# Side-chain replacements in a nanobody against DWA2

The target is WD repeat-containing protein DWA2 from Arabidopsis thaliana.

Target sequence: MQGGSSGIGYGLKYQARCISDVKADRDHTSFLTGTLSLKEENEVHLLRLSSGGSELLCEGLFSHPNEIWDLASSPFDQRIFSTVFSTGDSYGAAIWQIPEPYGQSNSSTLECVASLDAHVGKINCVLWCPSGNSDKLISMDEQNLVFWSLDSSKKSAEVLSKESAGMRHSLSGGAWNPHDVNSVAATSESSIQFWDLRTMKKNNSIERAHVRNVDYNLKREHILVSADDESGIHLWDLRKTKFPVQELPGHTHWTWAVRCNPEYEELILSVGTDSAVNLWFASASSEHKTSESPVEASRQRVNPLLNSYTDYEDSVYGLAWSSREPWIFASLSYDGRVVIESVKPFLPRR

Starting nanobody, numbered sequentially along the chain: QLQLVESGGGLVQAGGSLRLSCTASGNTYMMGWFRQGPGKEREFVAQINPSGGSTYYADSVKGRFTISRDNAKNTLYLQMNSLKSEDTAVYYCAAEGMMYGLDYWGKGTRVTVSS

Predicted complex (target, then binder):
Amino acid sequence: MQGGSSGIGYGLKYQARCISDVKADRDHTSFLTGTLSLKEENEVHLLRLSSGGSELLCEGLFSHPNEIWDLASSPFDQRIFSTVFSTGDSYGAAIWQIPEPYGQSNSSTLECVASLDAHVGKINCVLWCPSGNSDKLISMDEQNLVFWSLDSSKKSAEVLSKESAGMRHSLSGGAWNPHDVNSVAATSESSIQFWDLRTMKKNNSIERAHVRNVDYNLKREHILVSADDESGIHLWDLRKTKFPVQELPGHTHWTWAVRCNPEYEELILSVGTDSAVNLWFASASSEHKTSESPVEASRQRVNPLLNSYTDYEDSVYGLAWSSREPWIFASLSYDGRVVIESVKPFLPRR
Amino acid sequence: QLQLVESGGGLVQAGGSLRLSCTASGNTYMMGWFRQGPGKEREFVAQINPSGGSTYYADSVKGRFTISRDNAKNTLYLQMNSLKSEDTAVYYCAAEGMMYGLDYWGKGTRVTVSS
Repeated sequence: MQGGSSGIGYGLKYQARCISDVKADRDHTSFLTGTLSLKEENEVHLLRLSSGGSELLCEGLFSHPNEIWDLASSPFDQRIFSTVFSTGDSYGAAIWQIPEPYGQSNSSTLECVASLDAHVGKINCVLWCPSGNSDKLISMDEQNLVFWSLDSSKKSAEVLSKESAGMRHSLSGGAWNPHDVNSVAATSESSIQFWDLRTMKKNNSIERAHVRNVDYNLKREHILVSADDESGIHLWDLRKTKFPVQELPGHTHWTWAVRCNPEYEELILSVGTDSAVNLWFASASSEHKTSESPVEASRQRVNPLLNSYTDYEDSVYGLAWSSREPWIFASLSYDGRVVIESVKPFLPRR
Repeated sequence: QLQLVESGGGLVQAGGSLRLSCTASGNTYMMGWFRQGPGKEREFVAQINPSGGSTYYADSVKGRFTISRDNAKNTLYLQMNSLKSEDTAVYYCAAEGMMYGLDYWGKGTRVTVSS
């Protein structure tokens, strides 16, 4: 295990829970993050990795009136992002626009494009449709999914459909299938549910308690990764969901998030409340080869943990790969420390 | 639903000590203590991360109060030392469940510090 501080750091002044890759930024490797200050007005930071790759630069600093619990950059407009937020007993989600000029502004004023007001309960997440020409998004509260169409030029969001998930304590988060824009995975207290957005019906589910996070593999069309509080990290082939195809140990405390690499299909990152980031190698094929006996395949199990990054002072909640530079990731611990690391030493083959 | 039950409040003389407990009915992520004094708004006292390794304190209690948790018992603690009359308040336990935010609150336990 490698120790020490080898990453590039950036400090927020306040506690923080969320960070997002600015996927639509084609010129720079950039991230958006936001603060969770209970006492002070909150902030959104636009961070850019310098051209030499030696430091993170704050290219935008914006006021946000509420505690930011989740944040997601639009995959098709670098100026558009969502926040999920609270203040005291109130809650909400909104879509924001970064003012022009992008990346050179010190403006403290974001423009609110839309408020996602179709919920009666607390909003848990906002998911952006991963298709590059789509302005669609999903928001979830504990009981409902709401499917939206966003028109940022008209500053409006229209409800396309809304459906109840049923059970109390049902929905906590999810992920949009990048291989089927009509399919969304939603996590609940007892299961991972698969929704068809054209019918707003649940098609399938995986029974598993306390699933915290899921992510789809961008290269392996049928692979989903899940993290839960009880049994670590599981890989699922969505064509046959009775049993996972692989299990990874996760963390020494709860695994908070998992992220599949957008280019290197075997690489998975996880973060946890044990103050660690773990890099995993997860093969799509079983550990045995076609010519090997079952006994030899069992003996040849490869340790899937490639590296563990442990130089953090608090739980790691935020995690994002860079889509532009897929060997780069950002992590965020609760104390507001953003860390950029490169996984080039661990890339498969030479 | 996640339930939080506080205990350990009472009357104590200034300079004394008191230990508060909060038992949760299930798994909790972030947990914290808040308080509301007479005629005042509810204020943050302390919070602790899910694993118990990192803690945060209001300036008014730093060095005097210690937050801790026992995850095997689903119990949160607040050790209060060197109590002052300003510490008189109803103390509330708060927790994060599966969803983000400190959404779960106990009914509170009263602490009165006499001079």

Every structure and binding outcome here is computed, and none has been measured.

## Binder positions 27 and 103

Binder N27 rests against target W254. Does N to F at position 27 enhance predicted binding over the template, meaning the best design so far?

No, predicted binding is about the same, and the starting design remains the template. F27 lies against target H210 instead, apparently trading one ring contact for another.

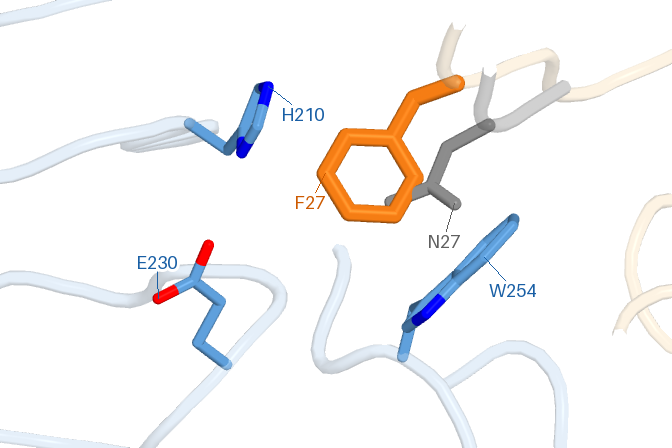
N to F at position 27 near target H210, E230 and W254, with the old side chain gray, the new one orange and target residues blue. Throughout, dashed lines are the polar contacts of just the one model drawn; the discussion ignores those that don't recur across predictions.

Binder D103 forms a salt bridge with target K122. True or false: D to E at position 103 changes predicted binding very little.

False; modelled binding deteriorates, so D103 stays. E103 cannot be placed reliably. The charge is unchanged, so the extra length may suit the bridge poorly.

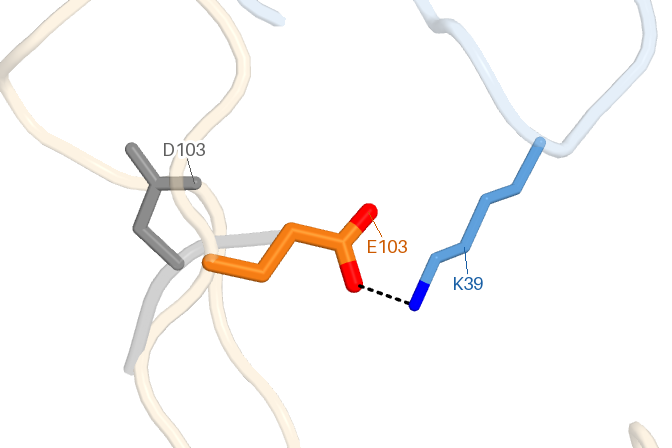
D to E at position 103 near target K39, with the old binder laid onto the new pose.

The template still has N27 against target W254. What is the impact of N to R at position 27 on predicted binding strength?

Predicted strength increases greatly, and this mutant becomes the template. R27 keeps the W254 contact, hydrogen-bonds to target H210 and forms salt bridges with target D229 and E230. Its long, positively charged side chain seems well matched to this acidic pair.

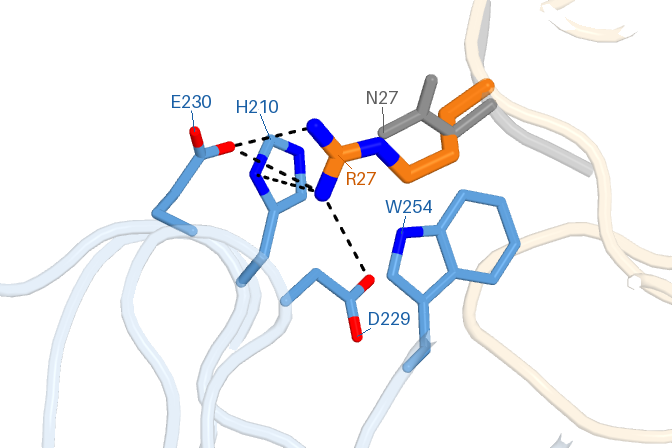
N to R at position 27, with target H210, D229, E230 and W254.

Binder R27 now engages target H210, D229, E230 and W254. Compare R to Y at position 27 with the template: which is predicted to bind more tightly?

The template, by a wide margin, so R27 is kept. Y27 touches only W254. As with phenylalanine, a neutral ring probably cannot stand in for the salt bridges.

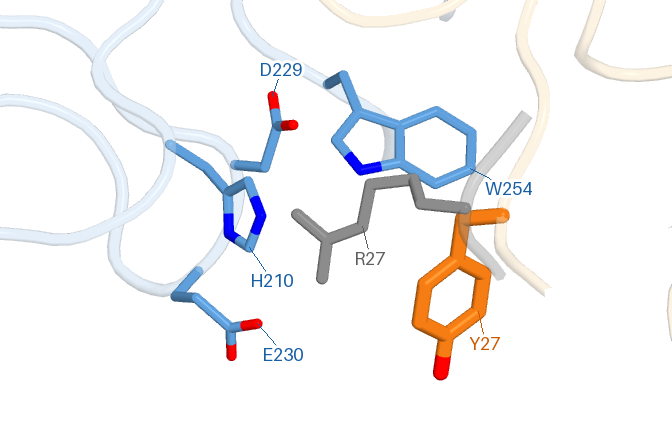
R to Y at position 27, with target H210, D229, E230 and W254.

## Binder position 30, beside target Y334

Binder M30 leans on target Y334. Does M to F at position 30 enhance predicted binding?

No, it sharply reduces predicted binding and is dropped. The mutant has no dependable pose, so contacts cannot explain the loss, though a rigid ring may be too bulky here.

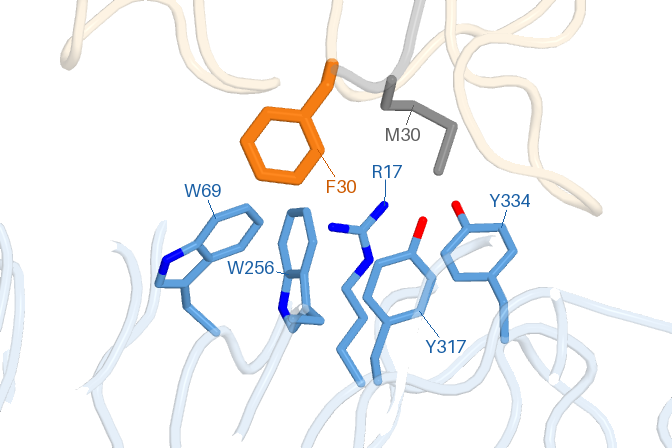
M to F at position 30, with target R17, W69, W256, Y317 and Y334.

True or false: M to Q at position 30, which alters the same contact with target Y334, changes predicted binding very little.

False; computed binding deteriorates, and the template stands. Q30 still touches Y334 and adds a hydrogen bond to target Y317. Contacts lost elsewhere, including binder M98 with target H210, might offset that bond, but the cause is unclear.

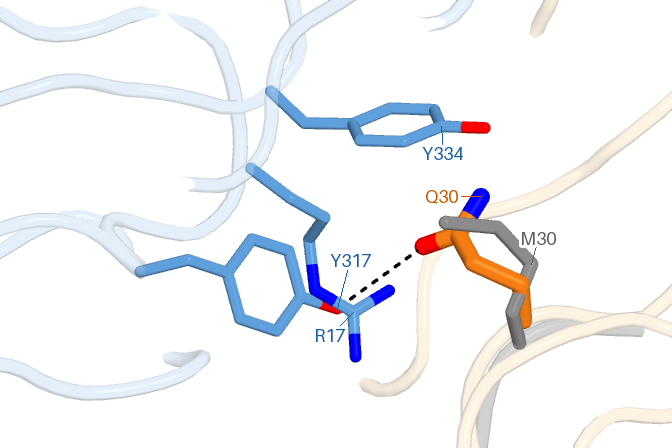
M to Q at position 30, with target R17, Y317 and Y334.

With binder M30 still against target Y334, how does M to E at position 30 affect predicted binding strength?

Predicted strength increases, making this mutant the template. E30 touches Y334 and hydrogen-bonds to target Y317, although it sits near the like charge of target D314. Glutamine makes that bond too, so the charge probably matters, perhaps by strengthening the bond or attracting nearby target R17. The contacts alone do not settle it.

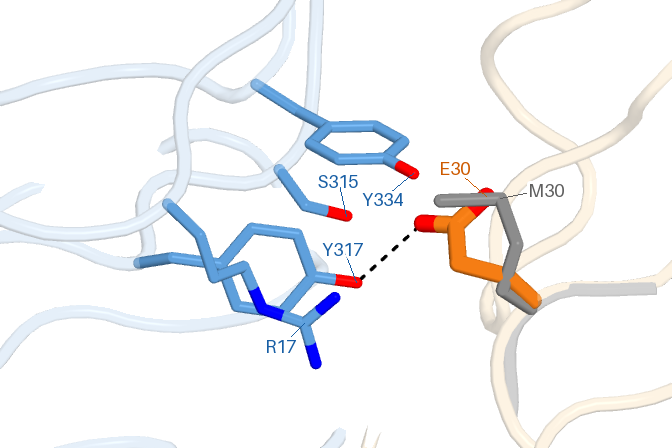
M to E at position 30, with target R17, S315, Y317 and Y334.

## Across the binder's loops and adjoining framework

Binder Y29 hydrogen-bonds to target R212 and D229 and lies against W254 and W256. Binder Q47 bonds to target Y334, while binder S54 meets target D314 and the E313 backbone. Which is predicted to bind more tightly: the template, or a mutant with Y to T at position 29, Q to H at 47 and S to R at 54?

The template, which is retained. T29 keeps the tryptophan contacts but loses both hydrogen bonds, and H47 only grazes Y334. These losses plausibly outweigh a new salt bridge from R54 to E313, though no replacement is tested alone.

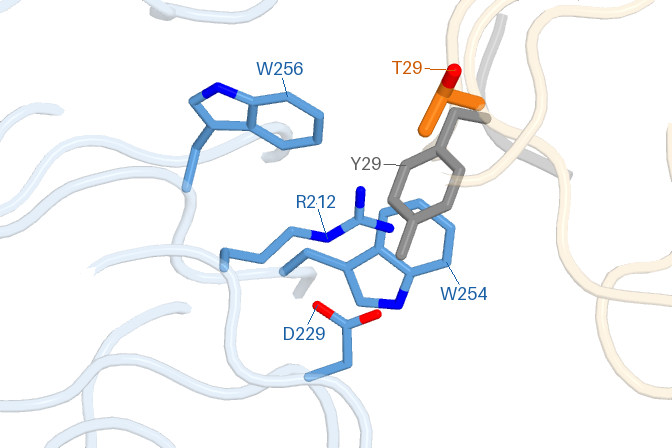
Y to T at position 29, with target R212, D229, W254 and W256.

Binder R27 bridges to target D229 and E230, Q47 bonds to target Y334, and M99 touches target K122, N124 and E142. Does combining R to H at position 27, Q to K at 47 and M to N at 99 enhance predicted binding?

No, it reduces predicted binding, and none is kept. H27 hydrogen-bonds to the acidic pair, K47 to target Q15, and N99 to target N124 and E142. Giving up the salt bridges is a plausible cost, but the effects cannot be separated.

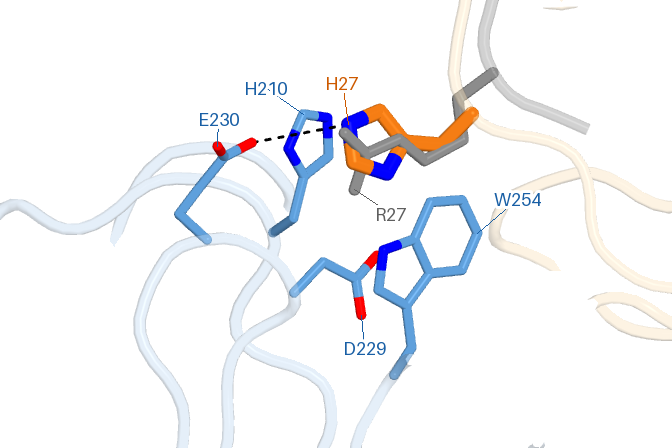
R to H at position 27, with target H210, D229, E230 and W254.

Binder P50 sits against target W254 and T273, and M99 against target K122, N124 and E142. True or false: P to Y at position 50 with M to W at 99 changes predicted binding very little.

False; modelled binding deteriorates greatly, and the template stays. Neither new residue has a trustworthy placement. Either large ring might crowd the interface, or losing proline might reshape its loop.

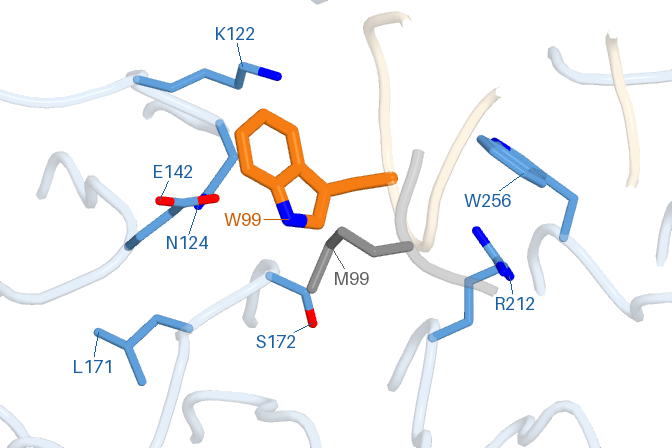
M to W at position 99, with target K122, N124, E142, L171, S172, R212 and W256, and the old binder laid onto the new pose.

Binder Q47 bonds to target Y334, M98 touches target S172, E189 and R212, and M99 touches target K122, N124 and E142. What happens to predicted binding strength with Q to R at position 47, M to W at 98 and M to S at 99?

Predicted strength increases, and all three enter the template. R47 forms a salt bridge with target D314 and touches target Q15 and Y334. W98 keeps methionine's partners, adds target S188, H210 and V211, and hydrogen-bonds to the target S170 backbone. S99 scarcely reaches its neighbours. The new bridge and broader packing may both help, but neither can be credited alone.

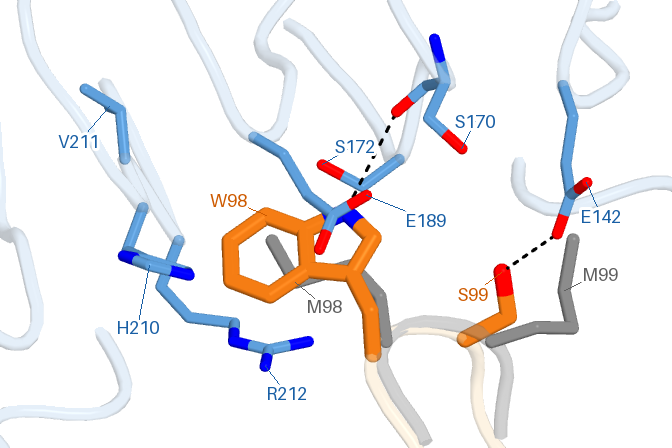
M to W at position 98 and M to S at 99, with target E142, S170, S172, E189, H210, V211 and R212.

Binder S99 only brushes target K122, N124 and E142. Compare S to A at position 99 with the template: which is expected to bind more tightly?

Neither; they look equivalent, and S99 stays. A99 makes the same faint contacts, suggesting that the serine hydroxyl adds little.

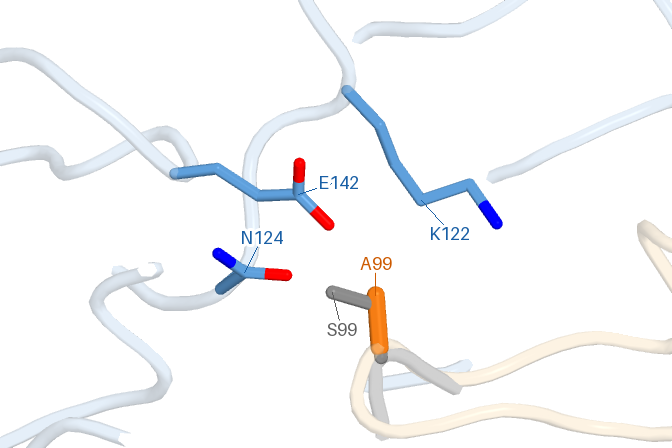
S to A at position 99, with target K122, N124 and E142.

Binder R27 pairs with target D229 and E230, S51 meets target H253 and T273, and W98 covers the patch around target E189 and R212. Does combining R to K at position 27, S to H at 51 and W to H at 98 enhance predicted binding?

No, predicted binding falls steeply, leaving the template unchanged. K27 bridges only to E230, while H51 keeps serine's contacts. H98 loses the bond to target S170 and the packing against target V211 and R212. Positions 27 and 98 therefore seem the likelier causes, though neither is isolated.

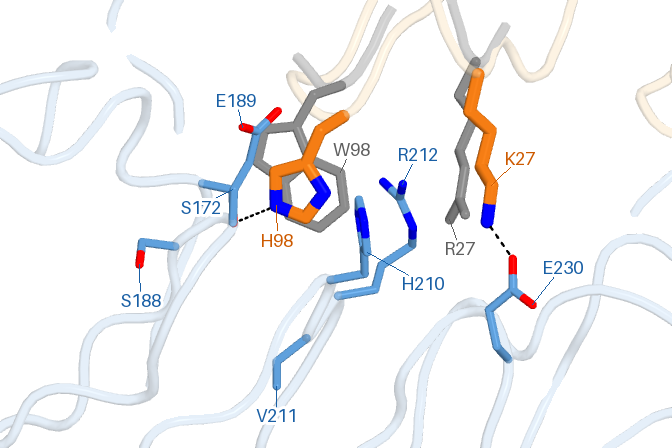
W to H at position 98 and R to K at 27, with target S172, S188, E189, H210, V211, R212 and E230.

Binder R27 holds the acidic pair, Y56 contacts target E313, D314 and D335, and Y100 contacts target W69, V84, K122 and I123. True or false: R to I at position 27, Y to N at 56 and Y to K at 100 together change predicted binding very little.

Probably false; computed binding appears to deteriorate, and the template is kept. I27 touches only target W254, and N56 bonds to target Q15 instead. K100 loses V84 and I123 but gains a salt bridge with target D70, which may partly offset the lost bridges and aromatic packing.

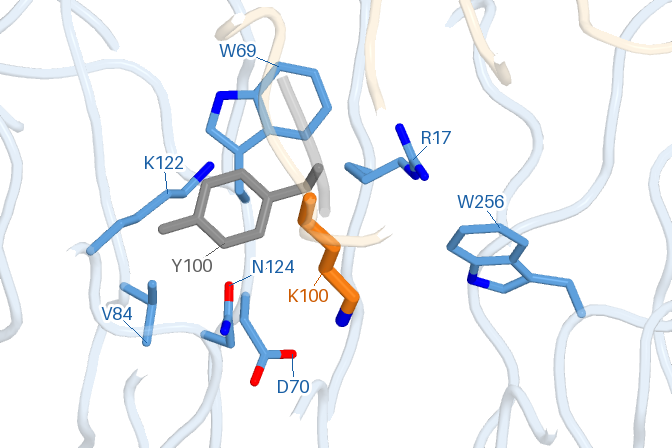
Y to K at position 100, with target R17, W69, D70, V84, K122, N124 and W256.

## The whole interface

The best design carries R27, E30, R47, W98 and S99. Its interface is confidently modelled, and it is predicted to bind far better than the start.

Final sequence: QLQLVESGGGLVQAGGSLRLSCTASGRTYEMGWFRQGPGKEREFVARINPSGGSTYYADSVKGRFTISRDNAKNTLYLQMNSLKSEDTAVYYCAAEGWSYGLDYWGKGTRVTVSS

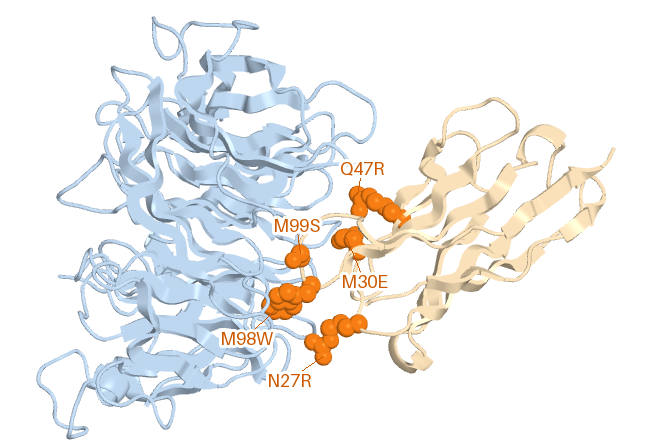
The final complex, with the target pale blue, the binder pale orange and side chains that differ from the start as orange spheres.

The predictions most clearly favor arginine at binder position 27, reaching both target D229 and E230, and glutamate at 30, beside target Y317 and Y334. As a group, they also favor arginine at 47 facing target D314, tryptophan at 98 covering the patch around target E189 and R212, and a small residue at 99, where serine and alanine look equivalent. They support keeping aspartate at 103 opposite target K122 and, less directly, binder Y29, P50, Y56 and Y100.

The same predictions argue against neutral rings in place of R27, phenylalanine or glutamine at 30, a longer acid at 103, and large aromatic residues at 50 and 99 together.